Supplementary Note: Sequential mutation of a minibinder against a GIY-YIG nuclease family protein

The target is a GIY-YIG nuclease family protein from Aquificota.

Target sequence: MPWVENKGLYILVLKLAKETTITIGKLGTFTFPPGTYCYVGQARAHLRQRLARHCRKNKPLRWHIDYLLPHVEMQAILLFPPNDTAECALAQQVAKKGGIPFPPRFGASDCRCPGHLIHFPAHHTHRILPTPTKSRNPLQVDSSIPKM

Starting binder sequence: MKLEALYKEFKTERKRFHPLYKYFDNAVIISPEFVKIYAKANDEERKELDKLLEKNYEEQKKQ

All structures and binding effects described here are computed, not measured, and experiments could show something different.

1. The first mutant carries Tyr23→Phe, Asn26→Asp and Glu45→Leu in the starting design, which serves as the current lead. On the binder, Tyr23 (helix 1) and Glu45 (helix 3) have no steady target contact, and Asn26, in the loop after helix 1, only grazes target Leu79 and Pro81. Predicted summary for the three mutations together: a neutral change, so the current lead stays. Phe23 now lies against target Lys97 and Ile128, and binder Leu20 also reaches Ile128. Asp26 remains marginal and Leu45 touches nothing. The added nonpolar contact brings no predicted gain.

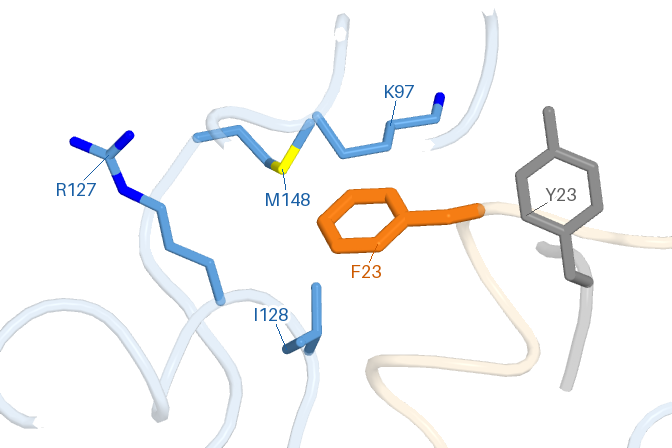
Close-up of Tyr23→Phe with the old binder laid onto the new pose, showing the old side chain in gray, the new one in orange and target Lys97, Arg127, Ile128 and Met148 in blue. Throughout, dashed lines are the polar contacts of just the one model drawn; the text counts only contacts that most of the models share.

2. The next mutant combines Glu44→Ile, Glu45→Asp and Asp50→Ser, all on binder helix 3. Glu44 and Glu45 are free of the target, while Asp50 contacts target Val4. It seems that this set, when placed in the current lead, is inconsequential for predicted binding, and the lead is retained. Ser50 makes only marginal contact with target Met1, Trp3 and Val4, and positions 44 and 45 remain unengaged. Asp50 was a charged residue beside a nonpolar one, so its contact was probably worth little.

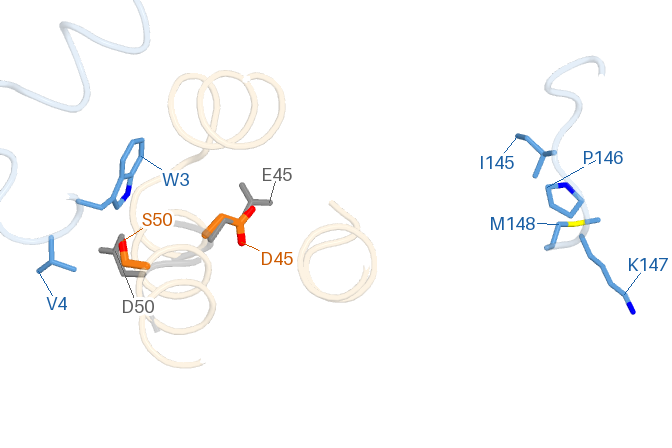
Close-up of Asp50→Ser and Glu45→Asp, with target Trp3, Val4, Ile145, Pro146, Lys147 and Met148 drawn.

3. This mutant carries Phe17→Leu, Leu20→Arg and Glu45→Asp. Phe17, on binder helix 1, contacts target Pro130; Leu20 and Glu45 have no steady partner. Applied to the current lead, the combination is predicted to be binding-neutral, and the lead does not change. Leu17 drifts to a weak contact with target Gln75 and Ala76, while Arg20 takes up target Leu129 and Pro130. Binder Tyr21 also gains Val13, Ala76 and Leu78. These new contacts may offset the loss at position 17.

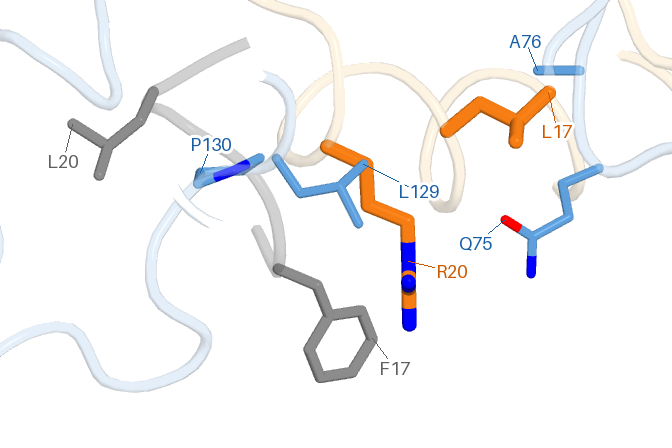
Close-up of Leu20→Arg and Phe17→Leu with the old binder laid onto the new pose, with target Gln75, Ala76, Leu129 and Pro130 drawn.

4. Here Tyr21→Phe, Tyr23→Phe and Ile29→Met are introduced together. The two tyrosines, on binder helix 1, lack steady contacts, and Ile29, on the binder's strand, only brushes target Ile77 and Leu78. Predicted summary for the set: a neutral change, with the current lead kept. Phe21 and Met29 both reach target Leu78, and Phe23 reaches Lys97. Binder Leu20 gains Ile128, but Ala27 loses Leu78. The nonpolar contacts seem to be redistributed rather than improved.

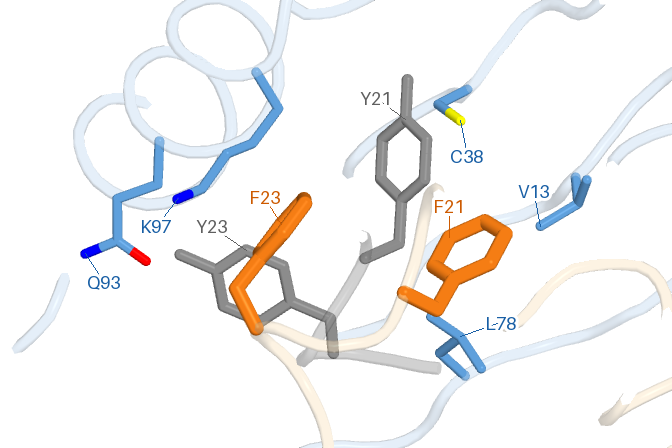
Close-up of Tyr23→Phe and Tyr21→Phe with the old binder laid onto the new pose, with target Val13, Cys38, Leu78, Gln93 and Lys97 drawn.

5. The mutations are His18→Pro, Ala27→Val and Pro32→Glu. His18 (binder helix 1) weakly touches target Pro130, Ala27 (loop) contacts Leu78 and Phe80, and Pro32 (start of helix 2) contacts Met74. It seems that the trio, when placed in the current lead, is inconsequential for predicted binding; the lead is unchanged. Pro18 and Val27 keep the old partners, and Glu32 adds target Cys55 to Met74. Binder Leu20 gains Ile128 and Phe24 gains Gln93. A charged Glu32 beside nonpolar Met74 is probably no better suited than proline.

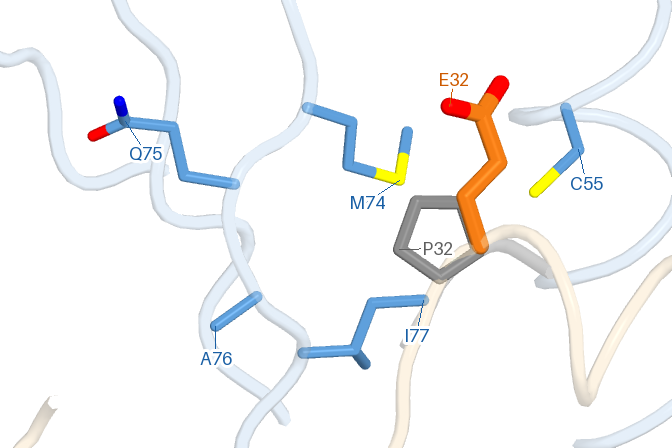
Close-up of Pro32→Glu, with target Cys55, Met74, Gln75, Ala76 and Ile77 drawn.

6. This mutant has Leu3→Met, Tyr23→Ile and Glu44→Leu. None of the original binder side chains has a steady target contact. Applied to the current lead, the mutations are predicted to be binding-neutral, and the lead remains. Ile23 now contacts target Lys97, and binder Leu20 gains Ile128, whereas Met3 and Leu44 stay clear of the target. As with Phe23, a bulky nonpolar side chain at position 23 finds Lys97 without a predicted benefit.

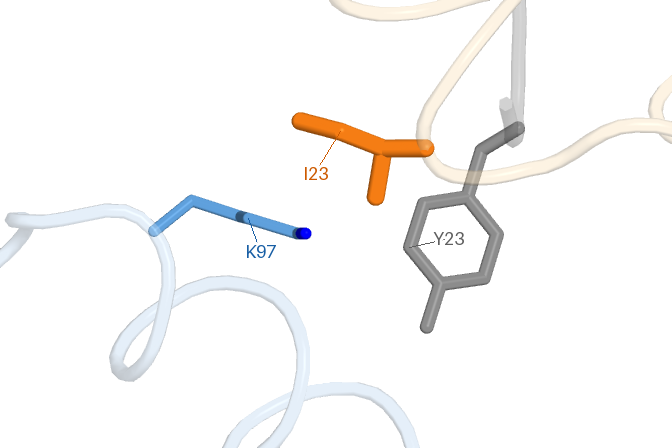
Close-up of Tyr23→Ile with the old binder laid onto the new pose, with target Lys97 drawn.

7. Lys2→Asn, Tyr38→Met and Tyr57→Phe come next. Tyr38, on binder helix 2, contacts target Trp3 and Arg48; Lys2 and Tyr57 have no steady contact. Predicted summary for the set: a setback, and the current lead is kept. Met38 retains Trp3 but loses Arg48, and binder Arg46 moves close to Arg48, placing like charges together. Binder Val28 loses Leu79, while Tyr23 gains Ile128. Loss of the aromatic ring at position 38 may contribute, although the mutations are not separated.

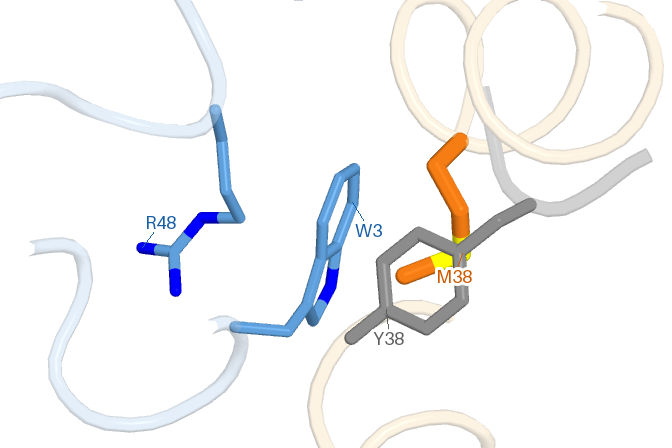
Close-up of Tyr38→Met, with target Trp3 and Arg48 drawn.

8. A single mutation, Ala27→Gly, is tested in the binder loop, where Ala27 contacts target Leu78 and Phe80. It seems that Ala27→Gly, when placed in the current lead, is inconsequential for predicted binding, so the lead persists. Gly27 only grazes Leu79 and Phe80. Elsewhere, binder Phe24 gains Gln93 and Val28 loses Leu79. Alanine's side chain is a single methyl group, so its removal probably costs little here.

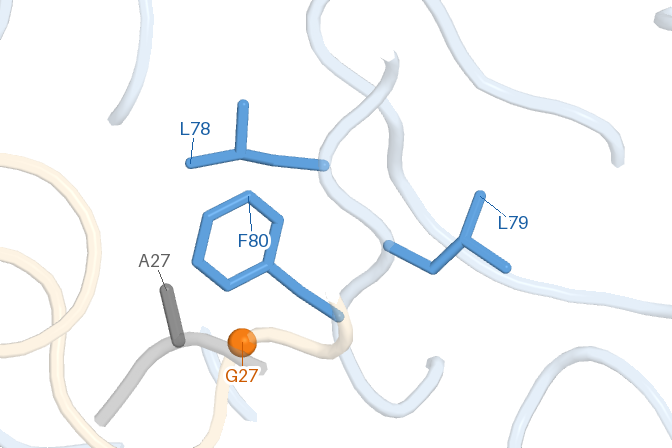
Close-up of Ala27→Gly, with target Leu78, Leu79 and Phe80 drawn.

9. This mutant joins Phe24→Met, Ile30→Val and Val35→Tyr. Phe24 (binder loop) contacts target Leu78. Ile30 (strand) contacts Trp3, Ile77 and Leu79 and pairs with Ile77 backbone to backbone. Val35 (helix 2) contacts Trp3, Leu51, Ala52 and Cys55. Applied to the current lead, the combination is predicted to disfavor binding, and the lead stands. Met24 moves to Phe80; Val30 keeps the Ile77 hydrogen bond but loses Trp3 and Leu79; Tyr35 gives up Trp3 and Cys55 for Arg48 and Ile77. Binder Phe34 also loses Trp3. Tyrosine's greater bulk at position 35 may disturb this nonpolar site, but no single mutation can be blamed.

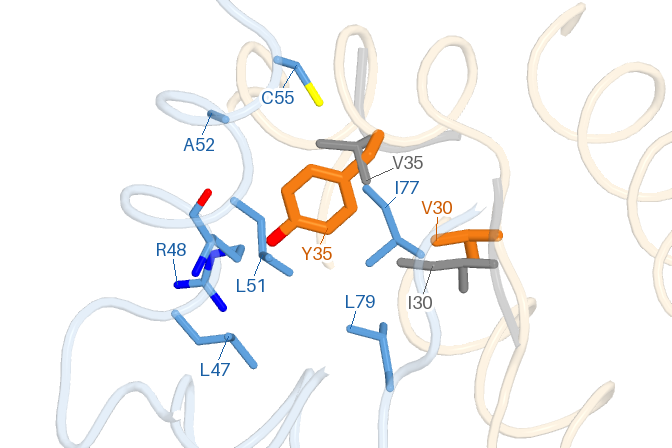
Close-up of Val35→Tyr and Ile30→Val, with target Leu47, Arg48, Leu51, Ala52, Cys55, Ile77 and Leu79 drawn.

10. Tyr23→Ala is made alone. Tyr23, near the end of binder helix 1, has no steady target contact. Predicted summary for Tyr23→Ala: an improvement, and this mutant becomes the current lead. Ala23 contacts target Lys97, and its backbone forms a hydrogen bond to that residue. Binder Phe24 also gains Lys97. The smaller side chain probably allows a closer approach, which the bulkier Phe23 and Ile23 did not deliver in their combinations.

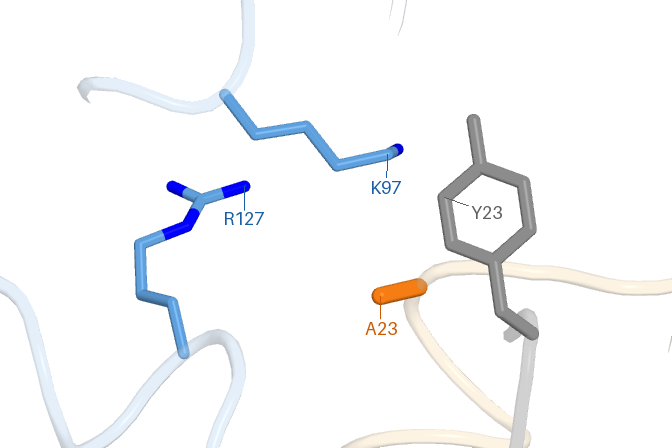
Close-up of Tyr23→Ala with the old binder laid onto the new pose, with target Lys97 and Arg127 drawn.

11. Phe24→Asn is tested in the Ala23 background. Phe24 now sits among target Ile11, Leu78, Phe80, Val94, Lys97 and Ile128. It seems that Phe24→Asn, when placed in the current lead, is unfavorable to predicted binding, and the mutation is not carried forward. Asn24 keeps only Phe80, and Ala23 loses both its contact and its backbone hydrogen bond to Lys97. Binder Phe17 exchanges Pro130 for Val13 and Leu129, and Asn26 gains Pro81. A small polar side chain is likely a poor replacement in this largely nonpolar pocket.

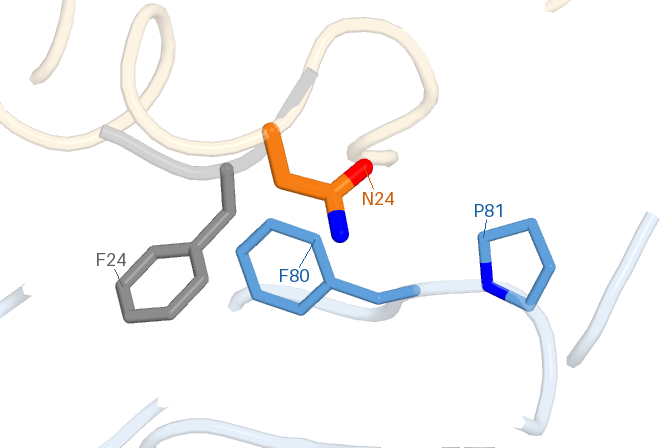
Close-up of Phe24→Asn with the old binder laid onto the new pose, with target Phe80 and Pro81 drawn.

12. The mutation is Ile29→Asp, on the binder's strand, where Ile29 contacts target Leu78. Applied to the current lead, Ile29→Asp is predicted to disfavor binding, so Ile29 is retained. Asp29 still contacts Leu78, but binder Arg16 and Phe17 lose Pro130, and Leu20 loses Leu78. Phe24 gains Leu90. A negative charge against a leucine is the likely problem.

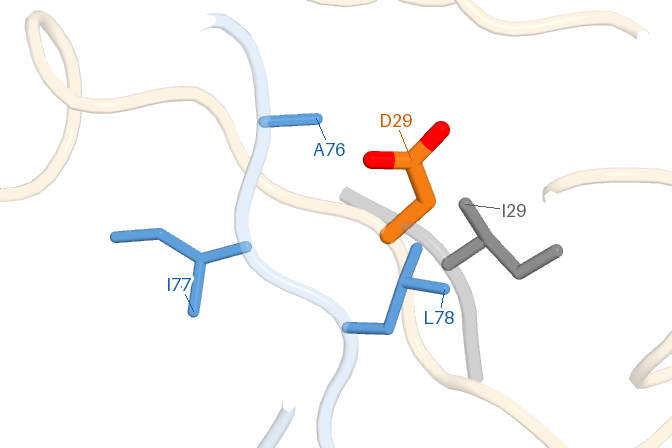
Close-up of Ile29→Asp, with target Ala76, Ile77 and Leu78 drawn.

13. Leu20→Ile is made alone on binder helix 1. Leu20 contacts target Leu78, Ile128, Leu129 and Pro130. Predicted summary for Leu20→Ile: a setback, leaving the current lead in place. Ile20 contacts Cys38 instead. Binder Arg16 loses Pro130, Phe17 loses Ala76 and Pro130, and Phe24 gains Leu90. The two side chains match in size and polarity, so the difference probably lies in their shape.

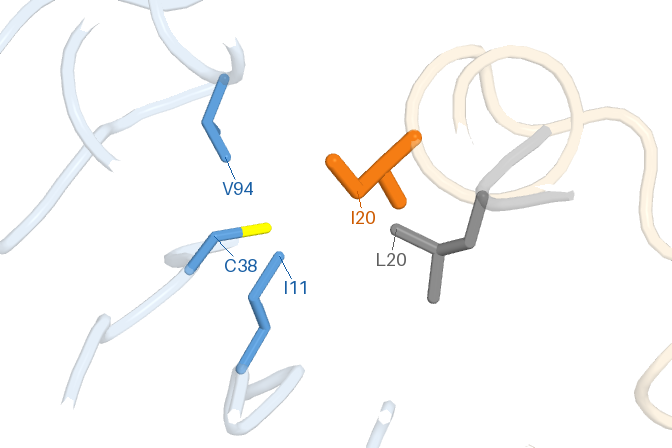
Close-up of Leu20→Ile with the old binder laid onto the new pose, with target Ile11, Cys38 and Val94 drawn.

14. Arg16→Lys, Val28→Leu and Ile29→Leu are combined. Arg16 (binder helix 1) contacts target Pro130. Val28 (strand) contacts Met1 and Leu79, with a backbone-to-backbone hydrogen bond to Leu79, and Ile29 contacts Leu78. It seems that the trio, when placed in the current lead, is highly favorable to predicted binding, and it becomes the new lead. All three positions keep their partners. Binder Phe17 and Pro32 gain Gln75, and Phe24 gains Leu90. These modest gains do not fully explain so large an effect, nor show which mutation matters most.

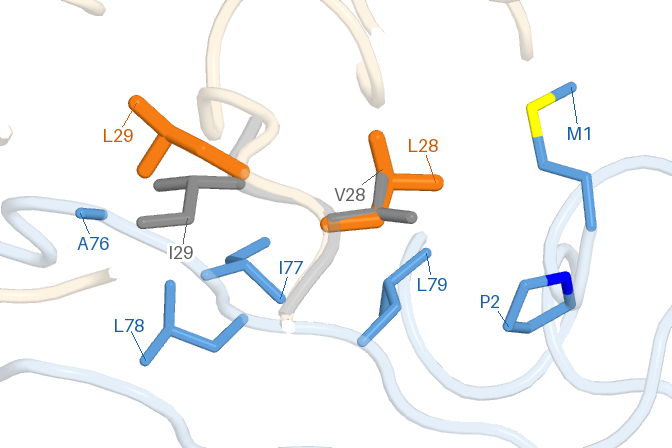
Close-up of Val28→Leu and Ile29→Leu, with target Met1, Pro2, Ala76, Ile77, Leu78 and Leu79 drawn.

15. Ala27→Gly returns, now with Lys36→Glu and Ala41→Gly. Ala27 contacts target Leu78 and Phe80, Lys36 (binder helix 2) contacts Cys55, and Ala41 (loop) has no steady contact. Applied to the current lead, the combination is predicted to disfavor binding strongly, and it is set aside. Gly27 barely reaches Leu79 and Phe80, while Glu36 keeps Cys55. Binder Phe17 loses Gln75 and Pro130, and Leu20 loses Ile128. Ala27→Gly was neutral alone in the starting design, but the contacts do not reveal which mutation is responsible here.

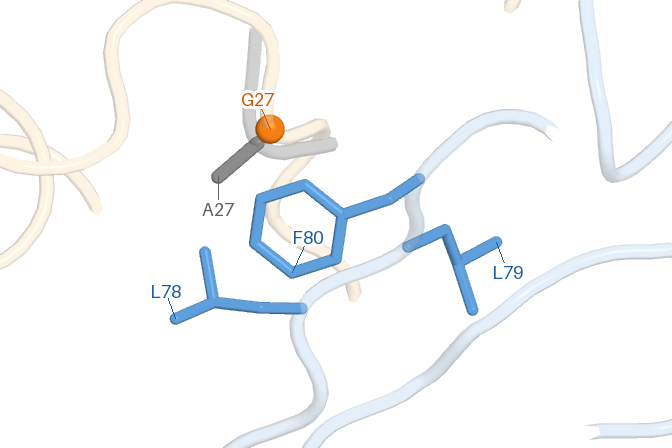
Close-up of Ala27→Gly, with target Leu78, Leu79 and Phe80 drawn.

16. Phe17→Thr, Leu20→Lys and Ala23→Ile all fall on binder helix 1. Phe17 contacts target Gln75, Ala76 and Pro130; Leu20 contacts Val13, Leu78 and Ile128; Ala23 contacts Lys97 and hydrogen-bonds to it through its backbone. Predicted summary for the set: a large setback, so the current lead stays. Thr17 keeps only Pro130, Lys20 has no steady contact, and Ile23 just grazes Lys97 without the hydrogen bond. Binder Lys16 loses Pro130, while Tyr21 gains Arg127. Replacing nonpolar side chains with polar or charged ones probably contributes, though the shares are unknown.

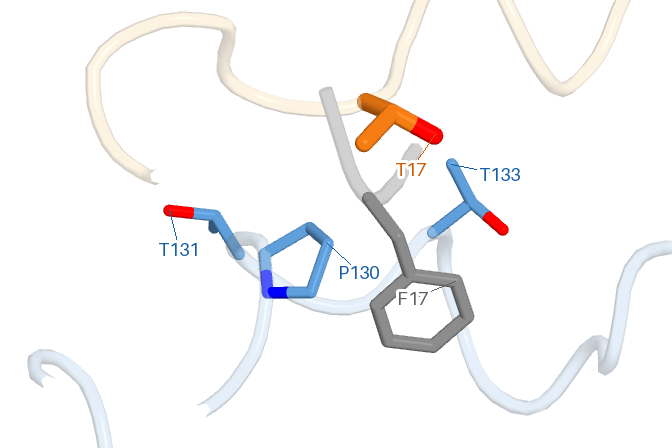
Close-up of Phe17→Thr with the old binder laid onto the new pose, with target Pro130, Thr131 and Thr133 drawn.

17. Phe34→Met is tested alone on binder helix 2, where Phe34 contacts target Trp3. It seems that Phe34→Met, when placed in the current lead, is strongly unfavorable to predicted binding, and Phe34 is kept. Met34 has no steady target contact. Binder Lys16 loses Pro130 and Phe17 loses Gln75 and Ala76, while Phe10 gains Ala76 and the Arg14 side chain hydrogen-bonds to the backbone of Gln75. The loss of an aromatic partner for Trp3 is the likely cause.

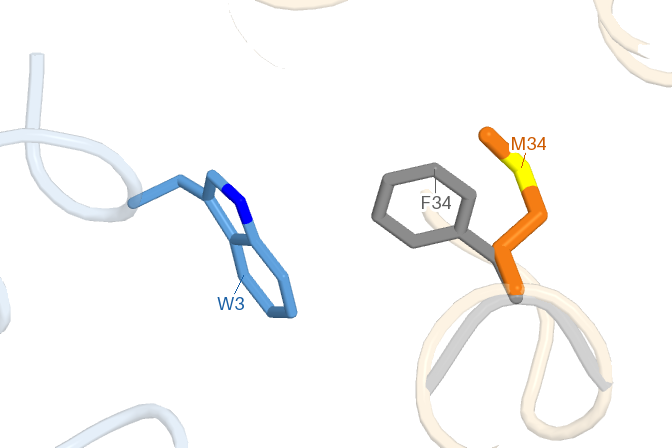
Close-up of Phe34→Met, with target Trp3 drawn.

18. This mutant carries Lys16→Arg, Phe17→Met and Leu29→Ile. Lys16 contacts target Pro130, Phe17 contacts Gln75, Ala76 and Pro130, and Leu29 contacts Leu78. Applied to the current lead, the combination is predicted to disfavor binding strongly, and the lead is unchanged. Arg16 and Ile29 keep their partners, but Met17 retains only Ala76, and binder Pro32 loses Gln75. The loss of Phe17's aromatic ring may contribute, but the other two mutations also undo changes made in the lead, so the cause stays unresolved.

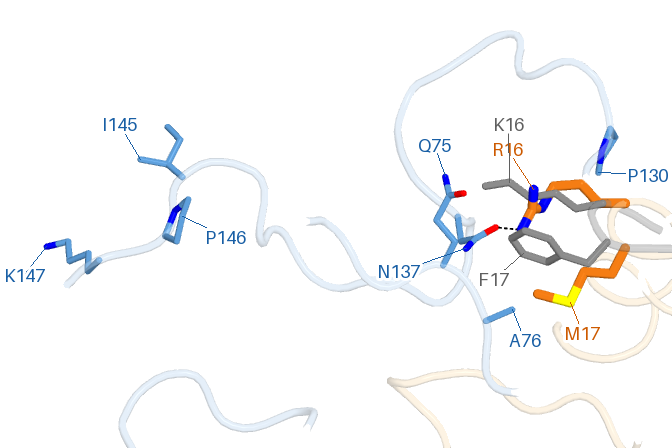
Close-up of Lys16→Arg and Phe17→Met, with target Gln75, Ala76, Pro130, Asn137, Ile145, Pro146 and Lys147 drawn.

The best predicted design overall is the starting binder with Arg16→Lys, Tyr23→Ala, Val28→Leu and Ile29→Leu.

Final binder sequence: MKLEALYKEFKTERKKFHPLYKAFDNALLISPEFVKIYAKANDEERKELDKLLEKNYEEQKKQ

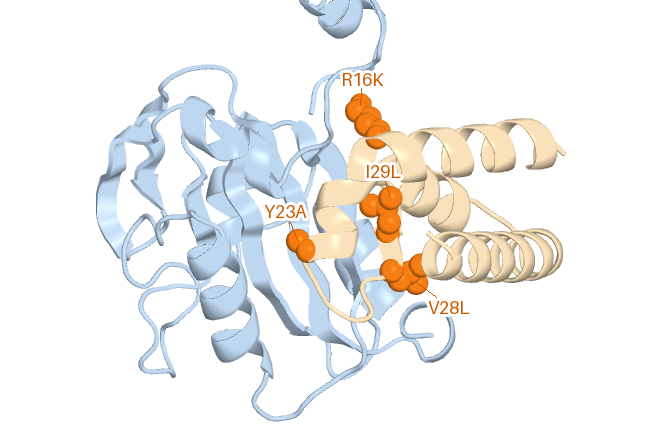
The whole final complex, with the target in pale blue, the binder in pale orange and the side chains that differ from the start as orange spheres.

What this target wants from a binder, according to the predictions, is a mostly nonpolar surface with well-fitted side chains. The clearest evidence comes from mutations made alone. Binder position 34 favors phenylalanine against target Trp3, position 24 favors phenylalanine over asparagine in the pocket around Leu78 and Ile128, and position 20 favors leucine over isoleucine once Ala23 is present. Position 23 favors a small alanine that lets the backbone meet Lys97. On the strand, position 29 should be nonpolar and not aspartate.

Other lessons are less certain because mutations came together. Leucine at positions 28 and 29 with lysine at 16 is strongly favored as a set. Phenylalanine at 17 appears valuable in the later leads, although Phe17→Leu was neutral within an early combination. Keeping Ile30, Val35 and Tyr38 is prudent, since the combinations that changed them fared worse. Position 27 tolerates glycine in the starting design, but perhaps not in the final one. Positions 44 and 45 never touch the target, and the combinations that changed them were neutral. The predictions advise against polar or charged side chains facing the nonpolar strands, and against assuming that any added contact improves binding.